The target was a GYD domain-containing protein from Pseudomonadota.

Target sequence: MTTFFMFGSYSKESLEGIDALRTEKAKKLIQDAGGETVGIYTLLGSTDLVLIVKLPDIEAAAKISLGLSRLTGARFQTAPALDIDTFDALAAE

Starting nanobody, numbered sequentially along the chain: QVQLVESGGGLVQVGGSLRLSCVVSGSTASNYILGWYRQAPGKRREMVADIGSSGSTDYAGSVKGRFTISRDNAKKTSYLQMNNVKPEDTGVYYCRLYDFRGYWGQGTQVTVSS

This is the structural model for those sequences.
């Protein structure tokens, strides 16, 4: 399982279609891909939301990015993440 | 462009069974959620059941244990098996694809008679 940060931005059109049930369906999509939702946050800047998820691989991350885009209308930028302790251990080698 | 077409509605006796089908055509993501909703006369459209691509399901409390949602991903089809139907199950049943563009079928009538 790898942690991914998924940064989403809505278009004007997709903002008009925002629905409270979206969050429950997003979690269901992640679960269907064998993943876990760590957190979902609305951001008060140029990026509108972030999903922090654990997924088995990059293929699952791509599938979730596509599914969430269709579900929400947001565009996602997705990055794999390392725990800071893991990164620090690698840097100490 | 996505289209949803329901079928299988009709008249069913109280305590009987009926199976609804919904065929999805057009371009979809590989991971999507299909749902069934219903609307009785004079009431708001309500969720009945939904199912994810891996088969994960959710049900409204009023139908849990009586209705079963399933899907065939190869055929892009969702099924709603309605068992032990009650008069309150009467209504128009709509298939839904959860998508920000709002895809719904035209609906199929289910009438439960005593």
């Amino acid at each position: 399982m790898t942690t991914f940060f998924m940064f989403g931005s809505y278009s004007k059109e997709s903002l008009e279609g925002i629905d409270a049930l979206r969050t429950e369906k997003a979690k269901k999509l992640i679960q269907d891909a064998g993943g876990e939702t760590v957190g979902i946050y609305t951001l008060l800047g140029s990026t509108d939301l972030v999903l922090i998820v654990k997924l088995p691989d990059i293929e699952a991350a791509a599938k979730i990015s596509l599914g969430l885009s269709r579900l929400t209308g947001a565009r996602f930028q997705t990055a794999p993440a390392l725990d800071i302790d893991t990164f620090d251990a690698l840097a100490a080698e | 462009q996505v289209q949803l077409v329901e079928s299988g509605g009709g008249l069913v006796q109280v305590g009987g069974s009926l199976r609804l089908s919904c065929v999805v055509s057009g371009s979809t993501a590989s991971n999507y959620i299909l749902g069934w909703y219903r609307q009785a006369p004079g009431k708001r459209r309500e969720m009945v059941a939904d199912i994810g691509s891996s088969g994960s399901t959710d049900y409204a409390g009023s139908v849990k244990g009586r209705f079963t949602i399933s899907r065939d991903n190869a055929k892009k089809t969702s099924y709603l098996q309605m068992n032990n139907v009650k008069p309150e199950d009467t209504g128009v049943y709509y298939c839904r694809l959860y998508d920000f563009r709002g895809y719904w079928g035209q609906g199929t009538q289910v009438t439960v008679s005593s």

All structures and outcomes here came from computational prediction, and none was measured in an experiment.

The first candidate, binder Thr28→Arg + Asp99→Tyr, greatly reduced predicted binding. Thr28 in CDR1 had only grazed target Arg70, and Asp99 in CDR3 had only grazed target Arg70 and Leu71, yet the binder could no longer be placed reliably. Those light contacts did not explain the loss, though a more positive charge near target Arg70 may have contributed.

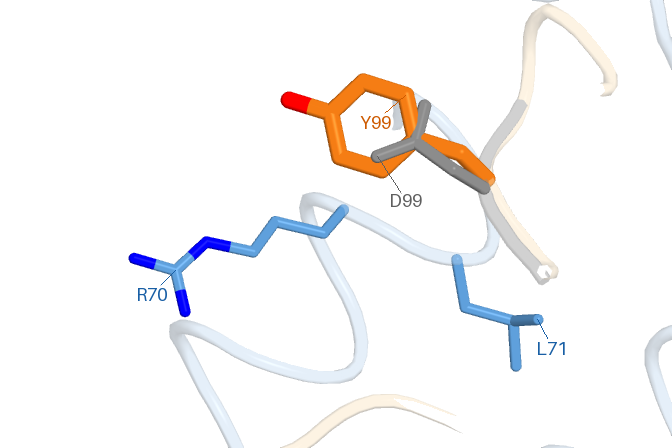
Asp99→Tyr beside target Arg70 and Leu71, with the old side chain gray, the new one orange and target residues blue. Here and below, any dashes link polar atoms that lie close in one sampled model; the text goes by what most predictions agree on, which may be fewer bonds.

With Phe100→Tyr + Arg101→Asn in CDR3, computed binding went down sharply. Phe100 had rested against target Ser14, Arg70, Thr72 and Gly73, with backbone-to-backbone hydrogen bonds to Arg70 and Leu71. Removing Arg101 took away a like charge near target Arg70, but no dependable complex emerged, and neither edit could be blamed alone.

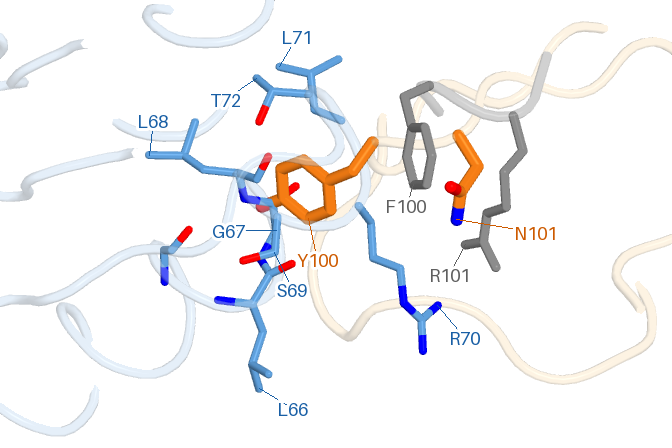
Phe100→Tyr + Arg101→Asn, overlaid on the earlier pose near target Arg70, Leu71 and Thr72.

Ser56→Leu in CDR2 improved predicted binding and gave the new working design. Leucine gave up serine's side-chain hydrogen bond to target Asp32, but kept the backbone bond to Lys28, added one to Asp32 and lay against Gln31 and Asp32. Binder Asp50 also gained packing on target Lys28, and binder Ser54 gained hydrogen bonding to target Asp32. The larger nonpolar side chain probably seated the loop better along this helix.

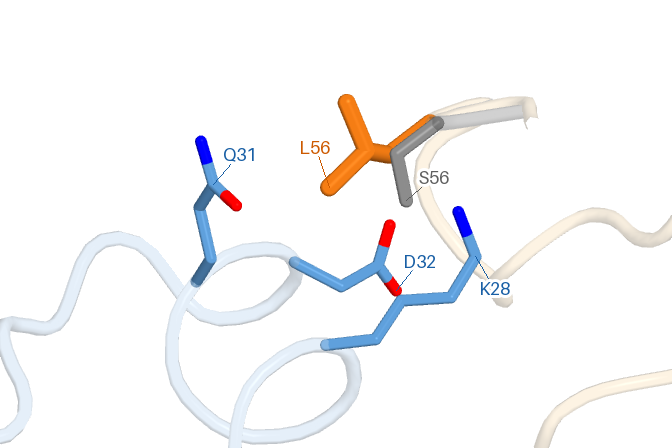
Ser56→Leu with target Lys28, Gln31 and Asp32.

The predicted effect of Asp99→Thr was strongly negative. Although the aspartate had hardly touched target Arg70 and Leu71, this single edit left the binding position uncertain. Its negative charge may have mattered even without a close contact, or the branched threonine may have disturbed CDR3.

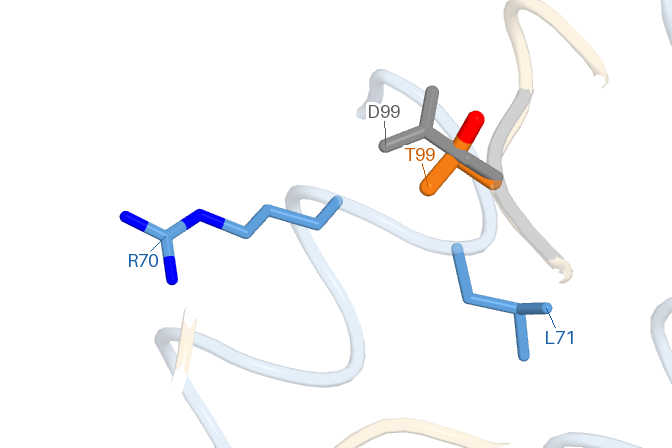
Asp99→Thr next to target Arg70 and Leu71.

Predicted affinity decreased steeply with Ser53→Arg + Arg101→Glu. Ser53 in CDR2 had made a backbone hydrogen bond to target Asp32, and Arg101 had sat near target Arg70. Both new charges looked complementary on paper, so the old contacts did not explain why no reliable pose was found.

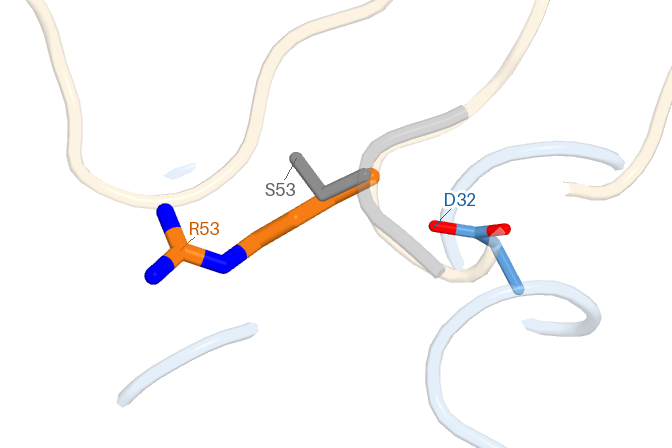
Ser53→Arg, superposed on the earlier pose beside target Asp32.

Ser27→Arg + Asp99→Leu sent computed binding far down. Ser27 in CDR1 had hydrogen-bonded to target Arg70, with Asp99 lying near that same residue, and the candidate had no convincing placement. Adding a cation while removing an acid plausibly made the binder a poor partner for that arginine.

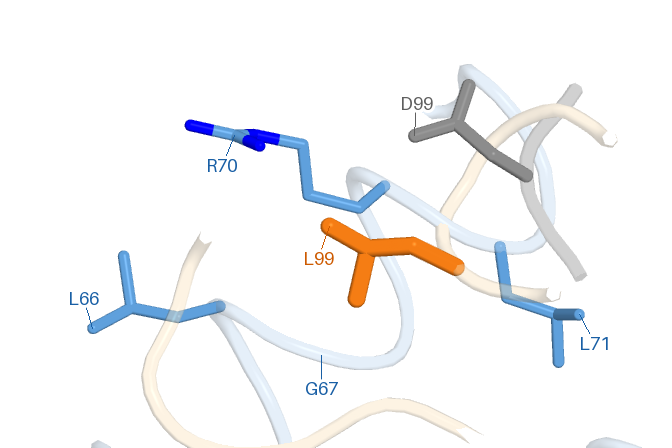
Asp99→Leu, laid on the earlier pose near target Leu66, Gly67, Arg70 and Leu71.

Leu56→Lys + Phe100→Tyr reduced predicted binding. Lys56 still reached target Lys28 and Gln31 but lost Asp32, despite the opposite charge. Tyr100 kept the backbone hydrogen bonds but no longer touched target Ser14, and packing elsewhere on target Lys28 and Leu29 loosened. Either edit could have been responsible.

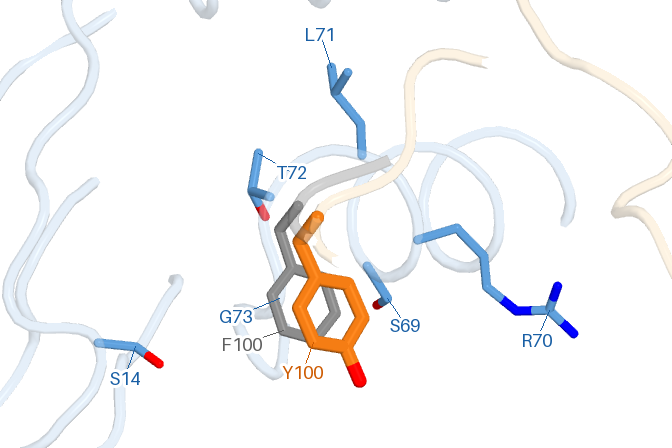
Phe100→Tyr among target Ser14, Arg70, Leu71, Thr72 and Gly73.

With Thr57→Ser + Phe100→Trp, predicted affinity increased, and both edits entered the working design. Position 57 in CDR2 only skimmed target Lys28 before and after. Trp100 preserved the phenylalanine's contacts and extended its packing to target Glu13 and Arg70. The broader indole ring seemed the likelier source of the gain, though it was not tested alone.

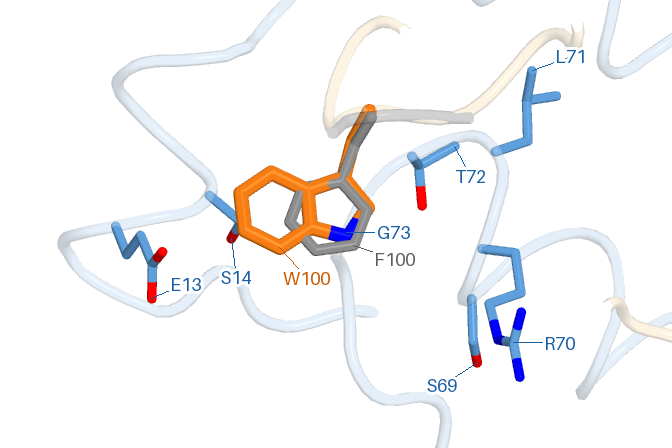
Phe100→Trp with target Glu13, Ser14 and Ser69 through Gly73.

Gly52→Tyr in CDR2 had a large negative predicted effect. Where glycine had made little contact, the ring pressed against target Lys28, Leu29 and Asp32, and some packing appeared elsewhere. However, binder Ile33 and Asp50 lost their packing on target Lys28, and binder Ser27 lost its backbone bond to target Arg70. The added bulk apparently displaced better contacts than it made.

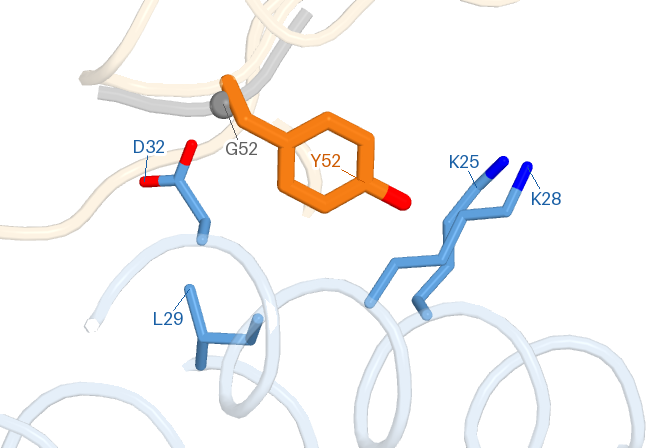
Gly52→Tyr facing target Lys25, Lys28, Leu29 and Asp32.

Computed binding went up with Ser53→Pro + Gly55→His in CDR2, and this pair was carried forward. Pro53 traded a backbone hydrogen bond to target Asp32 for nonpolar contact with Leu29, while His55 made a backbone bond to Asp32 that glycine had lacked. In CDR1, Asn31 gained packing on target Gly67 and a hydrogen bond to Arg70, and binder Tyr32 settled against that arginine. These gains presumably outweighed some lost hydrogen bonding from binder Ser27 and Ser54.

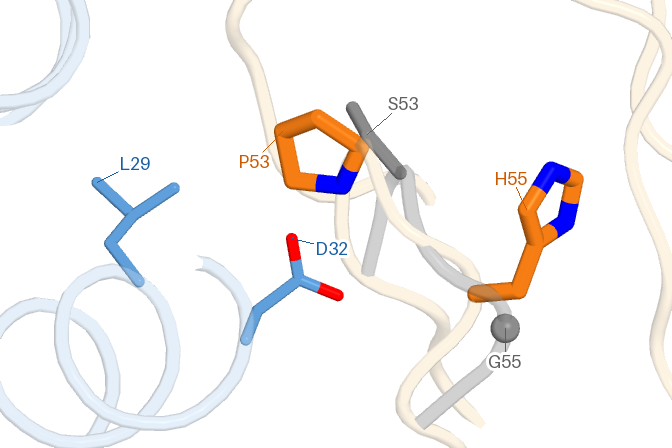
Ser53→Pro + Gly55→His beside target Leu29 and Asp32.

Tyr32→Arg + Leu56→Phe greatly decreased predicted affinity. Phe56 reproduced the leucine's contacts, while binder Arg32 still lay against target Arg70 but now brought a like charge. Binder Ser27 and Asn31 lost their hydrogen bonds to that arginine, consistent with an unsettled CDR1.

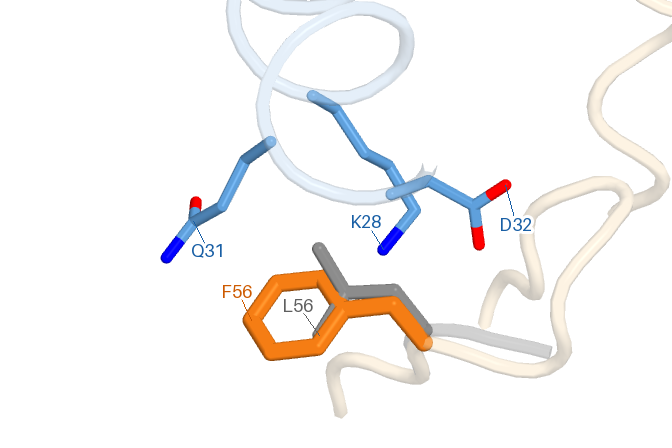
Leu56→Phe with target Lys28, Gln31 and Asp32.

Predicted binding was much reduced by Asp50→Gln + Tyr98→Trp. Asp50 in CDR2 had formed salt bridges with target Lys25 and Lys28, whereas the neutral glutamine hydrogen-bonded to Asp19 and Lys25 in a different overall pose. In CDR3, Trp98 kept contact with target Lys25 but left Leu21 for Leu29 and Leu71. Losing the charge anchor or enlarging the ring could each have shifted the binder.

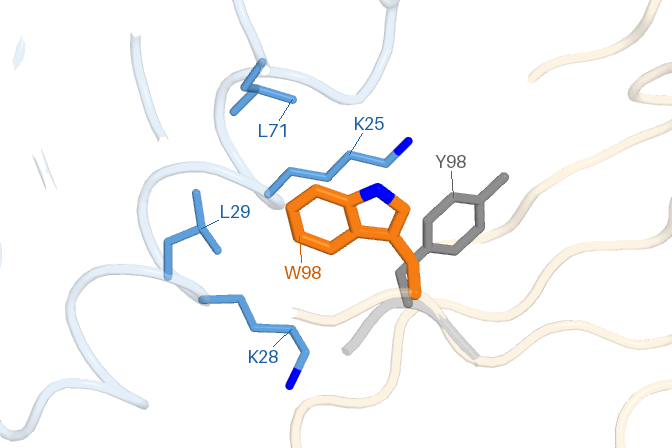
Tyr98→Trp near target Lys25, Lys28, Leu29 and Leu71, with the old binder overlaid on the new pose.

For Ile51→Thr + Tyr98→Asp, the predicted effect was heavily negative. Position 51 stayed marginal to the interface. Asp98 gained a salt bridge with target Lys25 but lost the tyrosine's contact with Leu21, and CDR1 lost hydrogen bonds to target Arg70. The new ion pair may have been a poor substitute for aromatic packing.

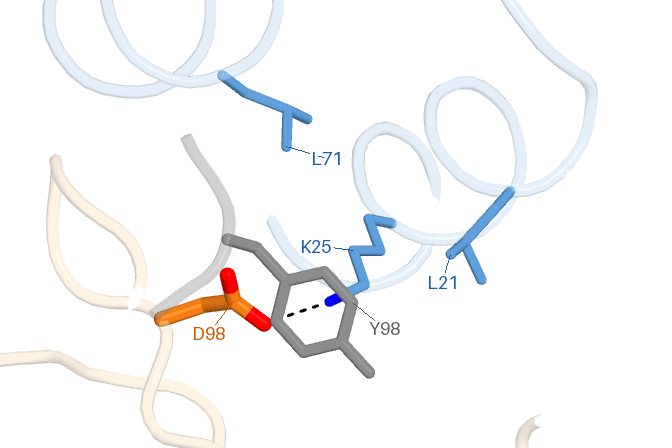
Tyr98→Asp with target Leu21, Lys25 and Leu71.

Asn31→Arg + Leu56→Ala decreased predicted affinity. Binder Arg31 placed a like charge where asparagine had hydrogen-bonded to target Arg70, and the salt bridge that binder Asp99 by now made to that arginine disappeared. Ala56 kept its backbone bonds but no longer reached target Gln31. Both repulsion and lost packing were plausible costs.

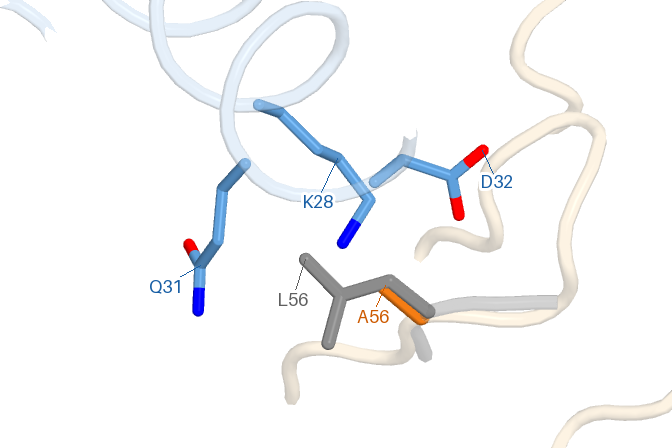
Leu56→Ala next to target Lys28, Gln31 and Asp32.

Computed binding went down a long way with Ser54→Asn + Leu97→Phe. Ser54 had held target Asp32 through packing and through backbone and side-chain hydrogen bonds, while Leu97 in CDR3 had scarcely met target Arg70. Either larger residue may have fitted badly, but the resulting complex was too uncertain to tell.

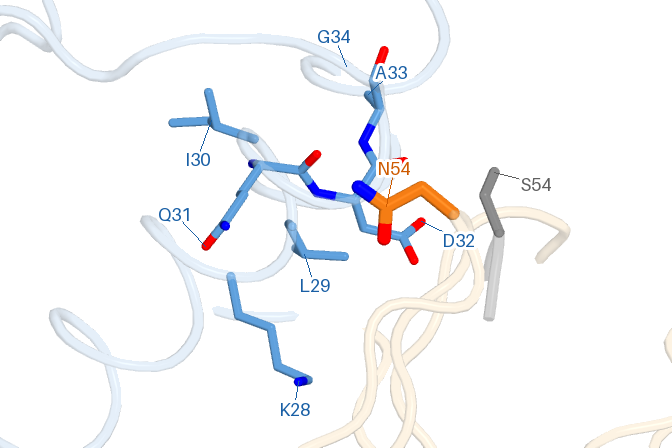
Ser54→Asn, superposed on the earlier pose along target Lys28 through Gly34.

Ile33→Ser + Asp50→Ser severely reduced predicted binding. Ile33 in CDR1 had lain across target Lys25, Lys28 and Leu29, and Asp50 had paired with those lysines. Small, neutral serines could probably replace neither the packing nor the charge, and no trustworthy pose remained.

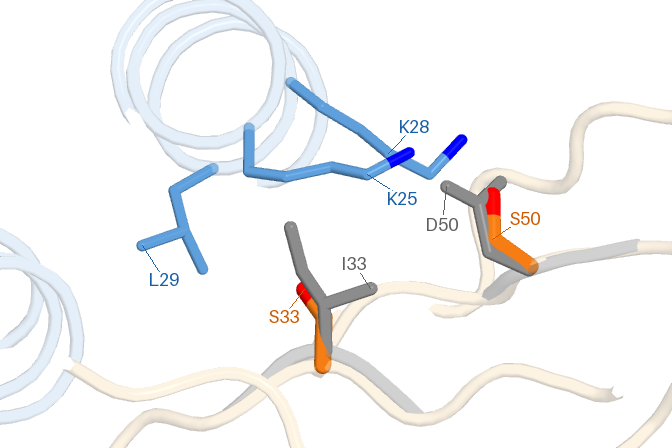
Ile33→Ser + Asp50→Ser, laid on the earlier pose by target Lys25, Lys28 and Leu29.

Asp99→Gln had a negative predicted effect. Glutamine still touched target Arg70 but could not form the salt bridge. Binder Ser27 and Asn31 also lost their hydrogen bonds to that arginine, with Asn31 turning to the backbone of target Lys63. Together with the earlier replacements at position 99, this suggested that the acid helped organize the contacts around target Arg70.

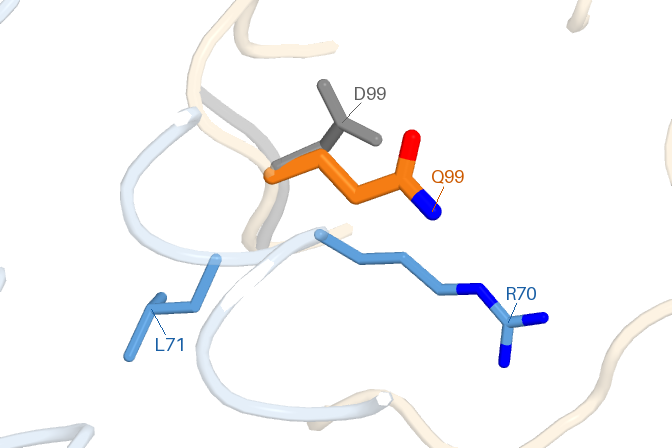
Asp99→Gln beside target Arg70 and Leu71.

After Asp58→Ala + Trp100→Tyr, predicted affinity decreased drastically. The edits removed a CDR2 salt bridge to target Lys28 and shrank the ring that had covered target Glu13, Ser14, Thr72 and Gly73. The binder could not be positioned with confidence, perhaps because separate anchors weakened at once.

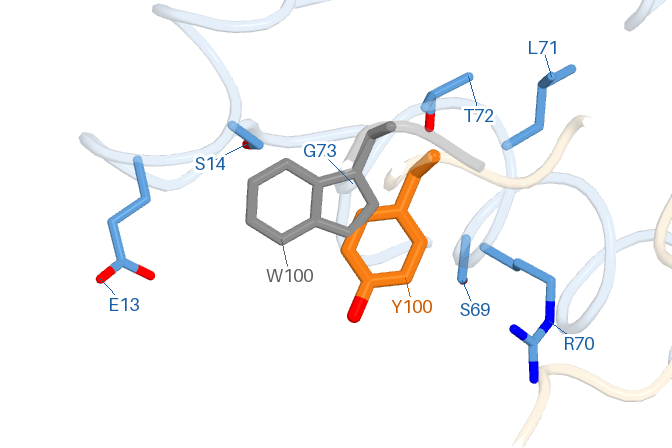
Trp100→Tyr, overlaid on the earlier pose with target Glu13, Ser14 and Ser69 through Gly73.

Leu56→Phe on its own reduced predicted binding. The ring kept the leucine's contacts and added packing on target Lys28, but binder Ser27 lost its hydrogen bond to target Arg70 and binder Asn31 left target Gly67. Extra bulk in CDR2 seemed to cost contacts in CDR1. The loss was smaller than when Tyr32→Arg accompanied it, implying that the arginine had done further harm.

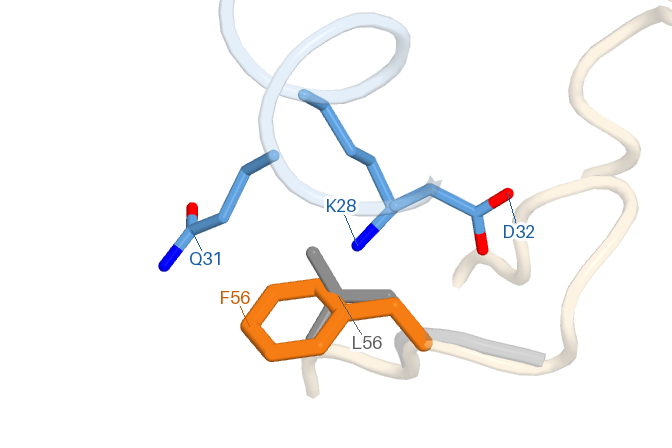
Leu56→Phe against target Lys28, Gln31 and Asp32.

The best design overall carried Ser53→Pro + Gly55→His + Ser56→Leu + Thr57→Ser + Phe100→Trp. Its predicted binding was greatly improved over the start, and its interface was modelled with confidence.

Final sequence: QVQLVESGGGLVQVGGSLRLSCVVSGSTASNYILGWYRQAPGKRREMVADIGPSHLSDYAGSVKGRFTISRDNAKKTSYLQMNNVKPEDTGVYYCRLYDWRGYWGQGTQVTVSS

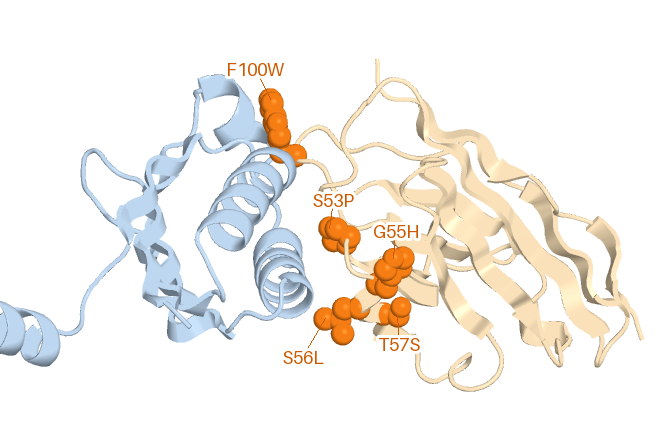
The whole final complex, with the target pale blue, the binder pale orange and the side chains that differ from the start as orange spheres.

Along the target helix bearing Lys25, Lys28 and Asp32, the predictions favored a binder with acids at positions 50 and 58 for the lysines, and with Ile33 and Tyr98 packing alongside. Binder Arg96, which was never varied, paired with target Asp19 nearby. CDR2 did best with glycine at 52, a hydrogen-bonding serine at 54, the Pro53 and His55 pair, and a medium-sized aliphatic side chain at 56. Around target Arg70, the predictions favored hydrogen-bonding residues at binder positions 27 and 31, tyrosine at 32 and aspartate at 99, with tryptophan at 100 spreading toward target Glu13 and Ser14.

They disfavored bulk at binder position 52, an aromatic ring at 56 and loss of the acid at 99. On the weaker evidence of paired edits, they also disfavored new arginines in CDR1, tyrosine at 100, replacement of Tyr98 and removal of the acids facing the target's lysines.